The surface covered by this antibody Fv combines helices, strands and loops, and mixes charged side chains with hydrophobic ones. It belongs to a 3-hydroxyacyl-CoA dehydrogenase NAD-binding domain-containing protein from Actinomycetes.

Target sequence: MTEKECAVTVERVGVVGAGQMGAGIAEVCARAHVDVLVCEQTRELTTAGRARILRSLDRGVSSGKITERERDHAARRLRFTSDL

Starting design: VH: EVQLVESGAEVKKPGASVKVSCKASGYNFKYNVMHWVRQAPGQRLEWMGWISILSEETKYSQKFQDRVTITRDTSASTAYMELSSLRSEDTAIYYCARLNIEIEPWWLGSGDDDGDYWGQGTLVTVSS VL: QSALTQPASVSGSPGQSITISCTGTSSDVGRKNYVSWFQQHPGKAPKLMLYDVSKRPSGVSSRFSGSKSGNTASLTISGLQAEDEADYYCSSLASSNTVVFGGGTKLTVL

Predicted complex (target, then binder):
């Protein structure tokens, strides 16, 4: 194996907005083991975005799409800020 | 209903250690931060540190960082604060609290509602 | 880390308004809007009255309001009532991700 490809490896991603599309992007990246920083304009919007992502992860667990361990692993990758 | 229930009062000798427990219920413990705050008799509130339950990341007040250890047991929904090398000035009420303070960048789950929750306080008396 | 500066005591009569100040630095109170106010009656745990400078949690009277200018935050209590007599603490999140409390203010309702 096994040279690591530096140009292909993404370790951190910023997502602006946690509406339906932004939340989906953030979740997919977190499940792919990428550290995600989600930016919103206000604390209220970050709270709503966090709730959206958590509900989506929980639905994945209840439907059998992911395990609880996979959910927790993704959750550890997510951070939120209202600092632009 | 959210509750934070702390362990009972303790009497310790100088040089000993104390470990206070804080059992949480009624909210998503795993996705939150737990703070520890103390108050000596007649004195101000002093912040000691916090722990992120999910990541186990901690931050300590510079005053206490050499003597305090904050831990948790996620399956028991319990956080712990241990203070070592006790002295008489460590006599205080020790509170666990889920504070409405956003640690930046915020972890998932923090700030699910706009309130705060405090334990009932644990009196630790250090006397010879 | 020094405590945020609050007056040691303030007093007012029922129905009046009073204001309690909380002065910090550009690395805490002046950094962002992470200022909270707590009420503490004797023998009780603190209770959150305001967060993010001026926001009231559910169940807190609109008599409690807050503001900030530069490195100084203020809590205003209008229409003072006897039950408002308590100790009041401000807090802020510092740039080091640590929490700093103020020294506390004893409010007496005369």
């Amino acid at each position: 194996m096994t040279e690591k490809e530096c140009a292909v490896t993404v370790e951190r991603v910023g997502v602006v907005g946690a509406g339906q599309m932004g939340a989906g992007i953030a979740e997919v990246c977190a499940r792919a083991h990428v550290d995600v920083l989600v930016c919103e304009q206000t604390r209220e919007l970050t709270t709503a975005g966090r709730a959206r992502i958590l509900r989506s992860l929980d639905r994945g667990v209840s439907s059998g799409k992911i395990t609880e361990r996979e959910r927790d692993h993704a959750a550890r990758r997510l951070r939120f800020t209202s600092d632009l | 209903e959210v509750q934070l229930v702390e362990s009972g009062a303790e009497v310790k000798k100088p040089g000993a250690s104390v470990k206070v427990s804080c059992k949480a219920s009624g909210y998503n413990f795993k996705y939150n931060v737990m703070h520890w705050v103390r108050q000596a008799p007649g004195q101000r509130l002093e912040w000691m540190g916090w722990i992120s339950i999910l990541s186990e990341e901690t931050k300590y007040s510079q005053k206490f960082q050499d003597r305090v250890t904050i831990t948790r047991d996620t399956s028991a929904s319990t956080a712990y604060m241990e203070l070592s090398s006790l002295r008489s000035e460590d006599t205080a009420i020790y509170y666990c609290a889920r504070l409405n303070i956003e640690i930046e960048p915020w972890w998932l789950g923090s700030g699910d509602d706009d309130g705060d929750y405090w334990g009932q306080g644990t009196l630790v008396t250090v006397s010879s | 880390q020094s405590a945020l500066t609050q007056p040691a005591s303030v007093s007012g009569s029922p129905g009046q308004s009073i204001t309690i100040s909380c002065t910090g630095t550009s690395s805490d109170v002046g950094r962002k809007n992470y200022v909270s106010w707590f009420q503490q009656h004797p023998g009780k745990a603190p209770k959150l009255m305001l967060y993010d400078v001026s926001k009231r949690p559910s169940g807190v009277s609109s008599r409690f309001s807050g503001s900030k200018s530069g490195n100084t935050a203020s809590l205003t209590i209008s229409g003072l009532q006897a039950e408002d007599e308590a100790d009041y603490y401000c807090s802020s999140l510092a740039s080091s991700n640590t929490v700093v409390f103020g020294g506390g203010t004893k409010l007496t309702v005369l």

Numbering runs sequentially along each chain. Binder residues are marked VH or VL, and unmarked residues are the target's. Every structure and outcome here reflects a computed view of the interface, not a measurement. Each design is made from, and compared with, the best so far, called the baseline.

## Design 1

The variant with VH W106K and VL Y34F is predicted to bind far better than the start and becomes the baseline. The start has no reliable pose. Now VH K106, in CDR-H3, makes a backbone-to-backbone hydrogen bond with strand residue F80, despite lying near the like charge of R50. VL F34, in CDR-L1, rests against D83. Neither change can be credited alone.

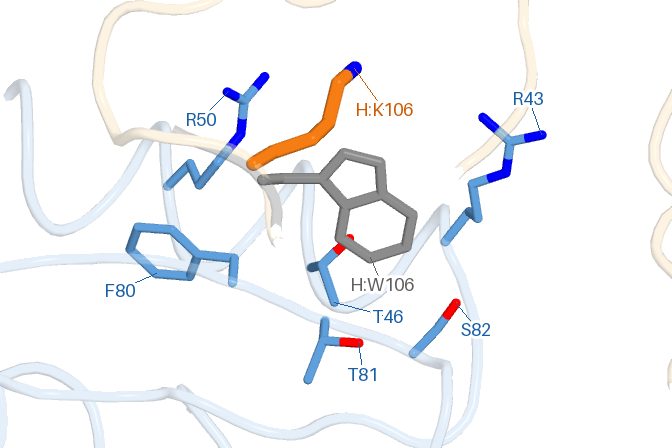
VH W106K near R50 and F80, with the old side chain gray, the new one orange and target residues blue. The close-ups each come from a single predicted structure, whose polar contacts are dashed; the text follows the consensus of the predictions, so the two can differ.

## Design 2

With VH S55K, VH N100D, VL K32R and VL Y51K, the Fv is a better predicted binder, and all four carry forward. VH D100 turns a hydrogen bond with R43 into a salt bridge, and VH D113 gains one there too. VL R32 keeps the bridge to D83 and adds packing, but loses a bond to the L84 backbone. Less favorably, VH K55 sits near R79 and framework residue VL K51 near R43, both like-charge pairs.

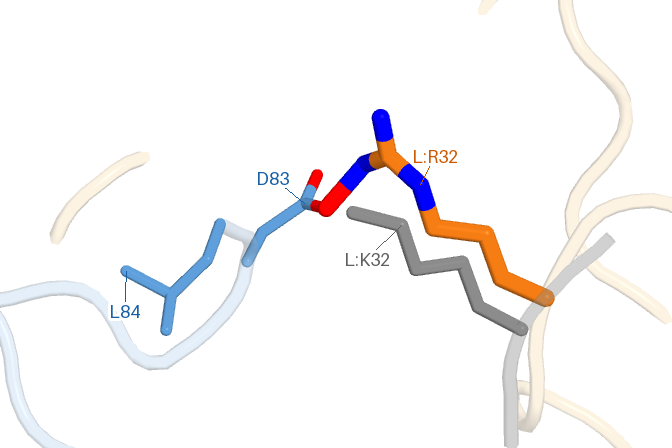
VL K32R beside D83 and L84.

## Design 3

Prediction places VH D100I with VH L108E far below the baseline, with no dependable pose. VH L108 normally nestles among R50, I53, L54, A75, L78 and F80, a largely hydrophobic patch where a carboxylate is probably costly to bury. Isoleucine at VH 100 also cannot form the R43 salt bridge.

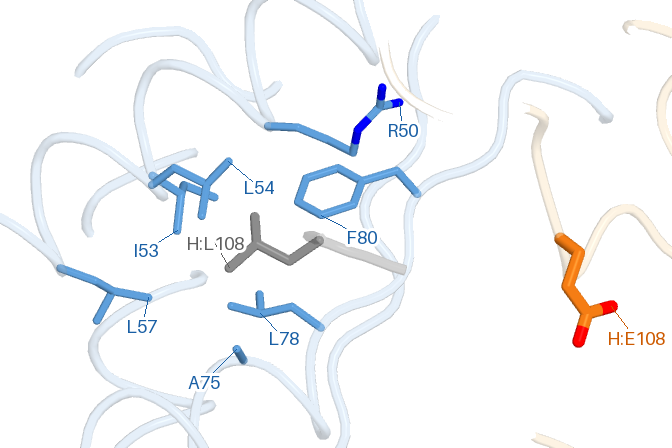
VH L108E laid onto the earlier pose, among I53, L54, A75, L78 and F80.

## Design 4

Introducing VH P105T and VH K106I greatly weakens predicted binding. The proline lies against L37, R79 and T81, whereas threonine finds no lasting contact. Isoleucine loses the R50 packing and the backbone bond to F80, and the pose shifts. The original pair may hold the loop in a shape that fits the strand.

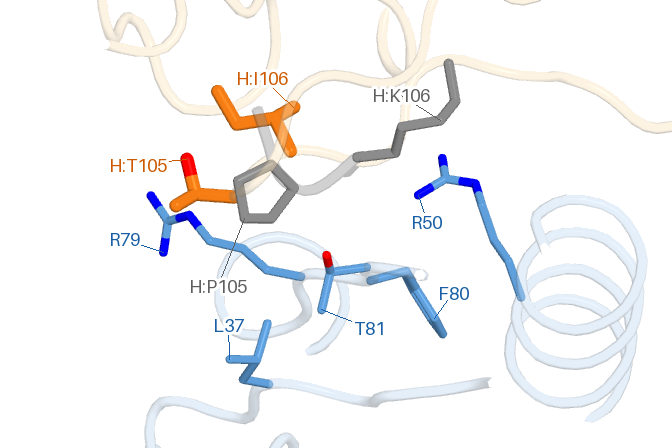
VH P105T and VH K106I with L37, R50, R79, F80 and T81.

## Design 5

The variant with VH L54I, VH D100E, VH I101F and VH G111E is predicted to bind worse and is dropped. VH E100 keeps the charge and backbone bond but loses the R43 salt bridge, suggesting that reach matters for this pairing. VH E111 loses glycine's backbone bond to R50, although VH S110 picks one up. The other two positions make little contact before or after.

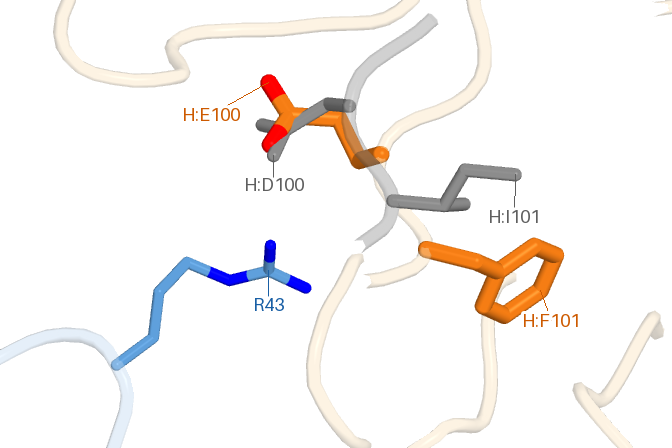
VH D100E and VH I101F beside R43.

## Design 6

With VH D100N and VL R32K, the Fv is about as good a predicted binder as the baseline, which stays. R43 loses its salt bridges to VH 100 and VH D113, and VL 32 trades D83 for the S82 backbone. VL K55 regains a bridge to E44, perhaps compensating. Since two changes from design 2 are undone at no clear cost, that gain may owe more to VH K55 or VL K51, though their contacts do not explain it.

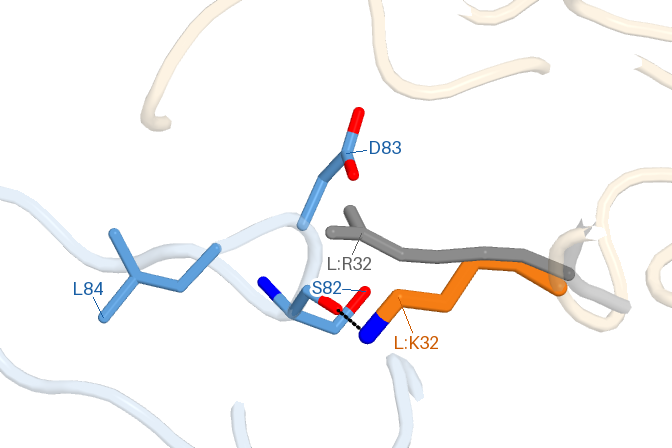
VL R32K near S82, D83 and L84, with the old binder laid onto the new pose.

## Design 7

The combination of VH K55Y, VH K106W, VH L108G and VH G111L ranks far below the baseline in predicted binding, and its pose is uncertain. Glycine removes the side chain filling the hydrophobic patch, while tryptophan and leucine add bulk near R50. Any of these could unseat CDR-H3.

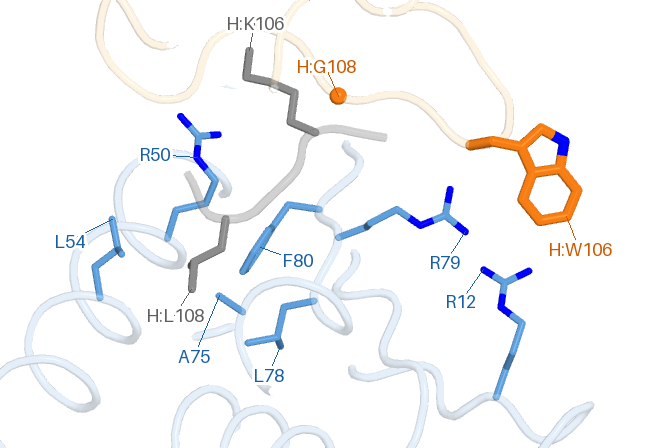
VH L108G and VH K106W laid onto the earlier pose, near R50, L54, L78 and F80.

## Design 8

Together, VH L54G, VH I101E, VL R32Y and VL D52I sharply weaken predicted binding, leaving no trustworthy pose. In the baseline, the two VH residues only graze the target, whereas VL R32 pairs with D83 and VL D52, in CDR-L2, with R43. Removing both salt bridges is a plausible cause.

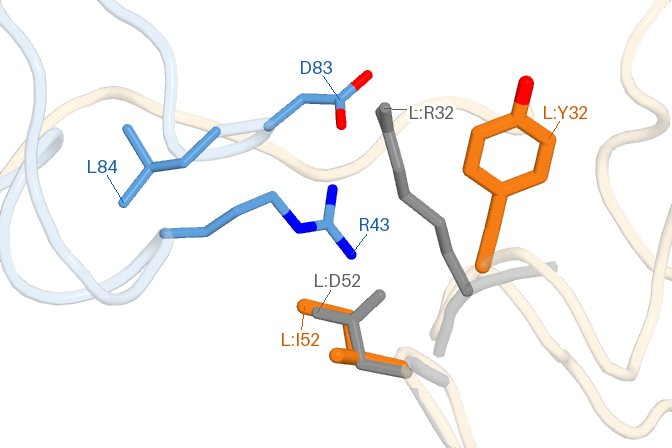
VL R32Y and VL D52I laid onto the earlier pose, with R43, D83 and L84.

## Design 9

The variant with VH D100A, VH S110D, VH G111A and VH D112N is expected to bind worse and is set aside. VH N112 touches T47 but reduces the R50 salt bridge to a hydrogen bond, and R43 loses its bridges to VH 100 and VH D113. Backbone bonding to R50 moves from VH 111 to VH D110 and VH W107. The new acid apparently cannot replace those removed.

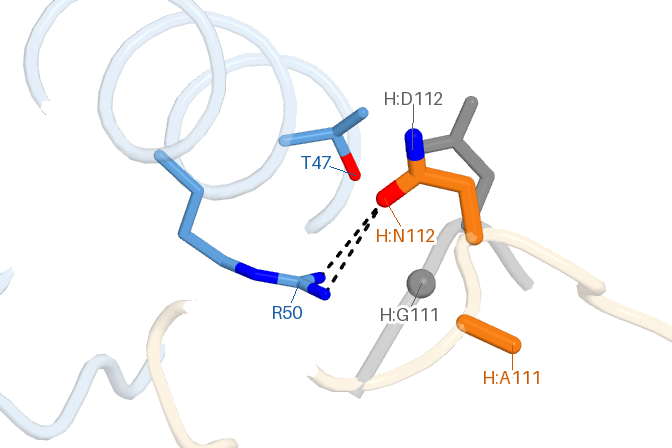
VH D112N and VH G111A beside T47 and R50.

## Design 10

With VH E102N, VH P105I, VH L108A and VL F34Y, the Fv is a far worse predicted binder and cannot be placed reliably. The changes disturb hydrogen bonding to T81 and S82, proline's fit on the strands, the hydrophobic patch and packing at D83. Alanine is probably too small for the patch, but its share of the loss is unknown.

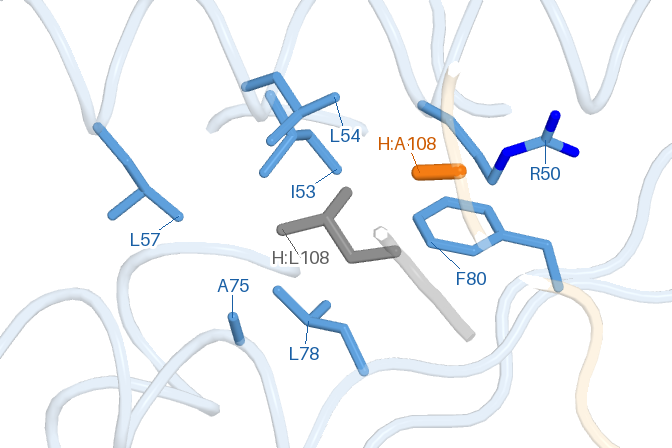
VH L108A laid onto the earlier pose, facing I53, L54, A75, L78 and F80.

## Design 11

Prediction puts VH E102P with VL R32M below the baseline. Proline cannot reproduce glutamate's hydrogen bonds to T81 and S82, and leans on R43 instead. Uncharged methionine only brushes D83, where arginine makes a salt bridge. Both changes remove polar contacts from one stretch of the target, which likely explains the decline.

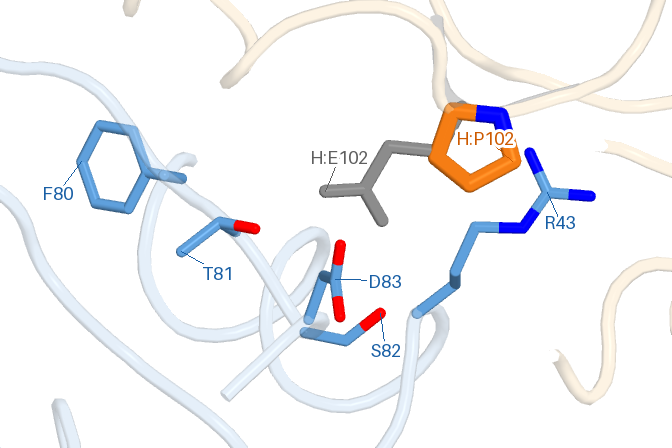
VH E102P with R43, T81, S82 and D83.

## Design 12

Combining VH E102Q, VH K106N, VH S110T and VL F34L greatly weakens modelled binding. The pose shifts: VH Q102 leaves T81 and S82 for R43 and T46, VH N106 loses the F80 backbone bond, and VH P105 comes off L37 and T81. VL L34 loses D83, while VH 110 still has no stable contact. As in design 4, the loss accompanies a loosened hold on the strands.

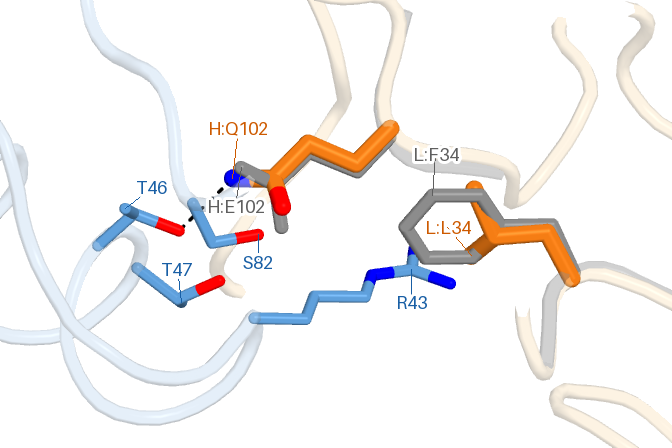
VH E102Q and VL F34L with R43, T46, T47 and S82, the old binder laid onto the new pose.

## Design 13

The variant with VH L54F and VL F34L brings no clear predicted gain or loss, so the baseline stays. VH 54, in CDR-H2, gives up a faint touch on R76, and VL 34 no longer lies against D83. Both contacts appear dispensable, which points to the VH changes as the trouble in design 12.

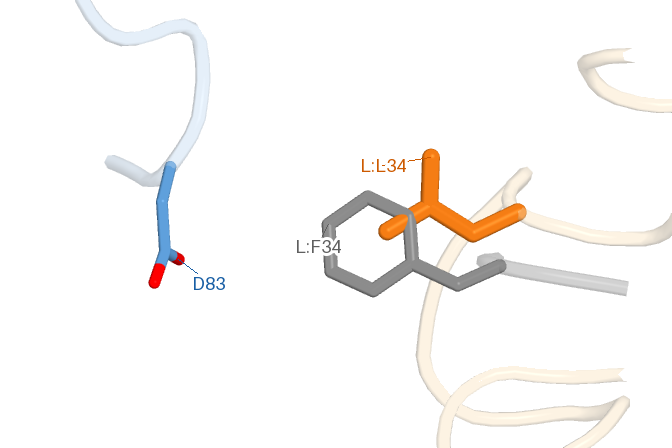
VL F34L beside D83.

## Design 14

With VH L54W, VH D100G, VH S110T and VL F34H, the Fv is a far poorer predicted binder, lacking a credible pose. Glycine removes an R43 salt bridge and histidine alters the ring against D83, yet designs 6 and 13 tolerate losing those contacts. Added flexibility, polarity or bulk may matter, but the contacts do not settle it.

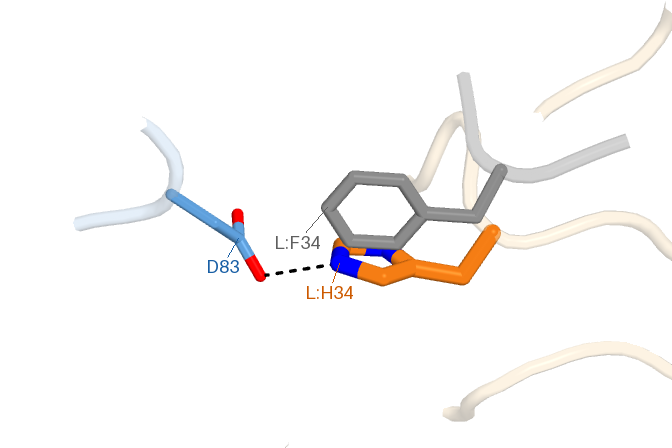
VL F34H next to D83.

## Design 15

Computation ranks VH K106W with VL F34Y far below the baseline. This reverses design 1, and the pose, with its F80 bond and D83 packing, again becomes uncertain. Tolerance of leucine at VL 34 hints that tryptophan is the larger problem, although tyrosine's hydroxyl could carry its own penalty.

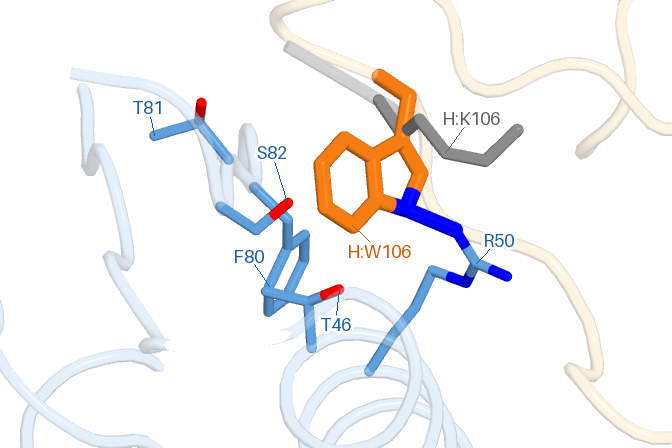
VH K106W near T46, R50 and F80.

## Design 16

Making VH Y31T and VH S110Q strengthens predicted binding, and both join the baseline. VH Q110 makes a backbone hydrogen bond to R50 that serine lacks, and VH D112 gains a hydrogen bond to T47. VH T31, in CDR-H1, drops a marginal contact with R76, while VH K30 and VH K55 no longer sit close to R76 and R79. Better loop seating or less repulsion could each contribute.

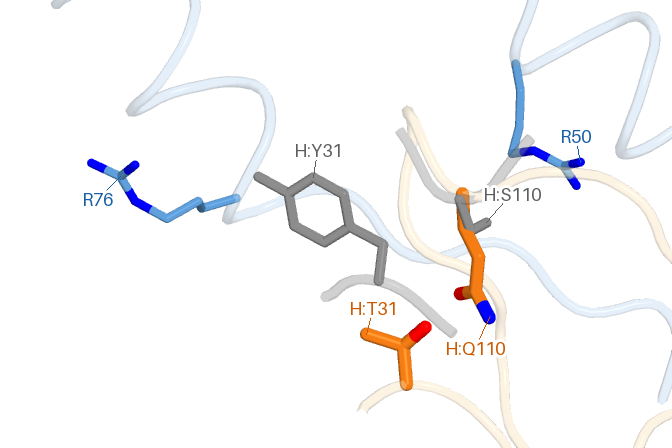
VH S110Q and VH Y31T with R50 and R76.

## Design 17

The variant with VH E102L and VH G111W is predicted to bind far worse and is discarded. No reliable pose remains. Leucine cannot make glutamate's side-chain hydrogen bonds to T81 and S82, and tryptophan may crowd the loop where glycine just reaches R50.

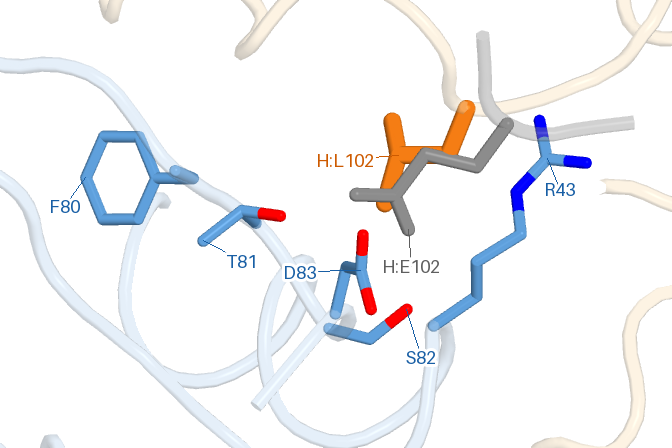
VH E102L with R43, T81, S82 and D83.

## What this target wants

The best overall is design 16, predicted to bind far better than the start, with moderate confidence in its interface. It carries VH Y31T, VH S55K, VH N100D, VH W106K, VH S110Q, VL K32R, VL Y34F and VL Y51K.

Final design: VH: EVQLVESGAEVKKPGASVKVSCKASGYNFKTNVMHWVRQAPGQRLEWMGWISILKEETKYSQKFQDRVTITRDTSASTAYMELSSLRSEDTAIYYCARLDIEIEPKWLGQGDDDGDYWGQGTLVTVSS VL: QSALTQPASVSGSPGQSITISCTGTSSDVGRRNFVSWFQQHPGKAPKLMLKDVSKRPSGVSSRFSGSKSGNTASLTISGLQAEDEADYYCSSLASSNTVVFGGGTKLTVL

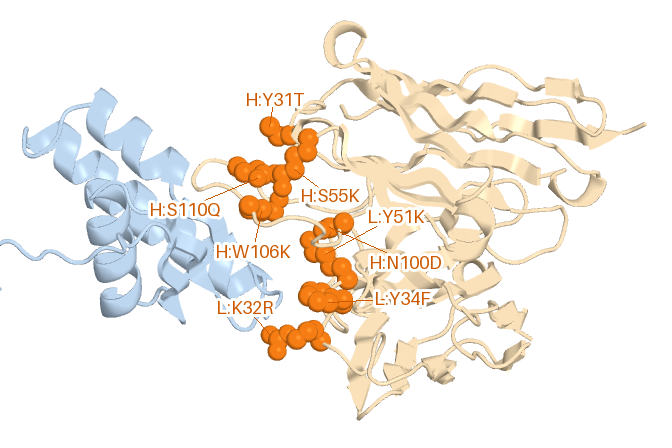
The final complex, with the target pale blue, the binder pale orange and side chains that differ from the start as orange spheres.

The predictions favor an interface carried by CDR-H3, although changes always come in groups, so individual preferences are inferences. Along the strands and adjoining loop, they favor glutamate at VH 102 to bond with T81 and S82, proline at VH 105 against L37 and T81, and lysine at VH 106, whose backbone pairs with F80. VH W107 lies on R79, and hydrophobic VH L108 fills the patch around I53, L54, A75 and F80.

They also favor well-placed acids facing the target's helical arginines: VH D100, VH D113 and VL D52 at R43, and VH D112 at R50, supported by the backbone bond from VH Q110. At the edge, VL R31, VL R32 and VL F34 meet S82 and D83. Asparagine at VH 100, lysine at VL 32 and leucine at VL 34 appear tolerated.

The predictions argue against shrinking or charging VH 108, replacing VH E102, VH P105 or VH K106, enlarging VH G111, and stripping charged partners from several target residues at once.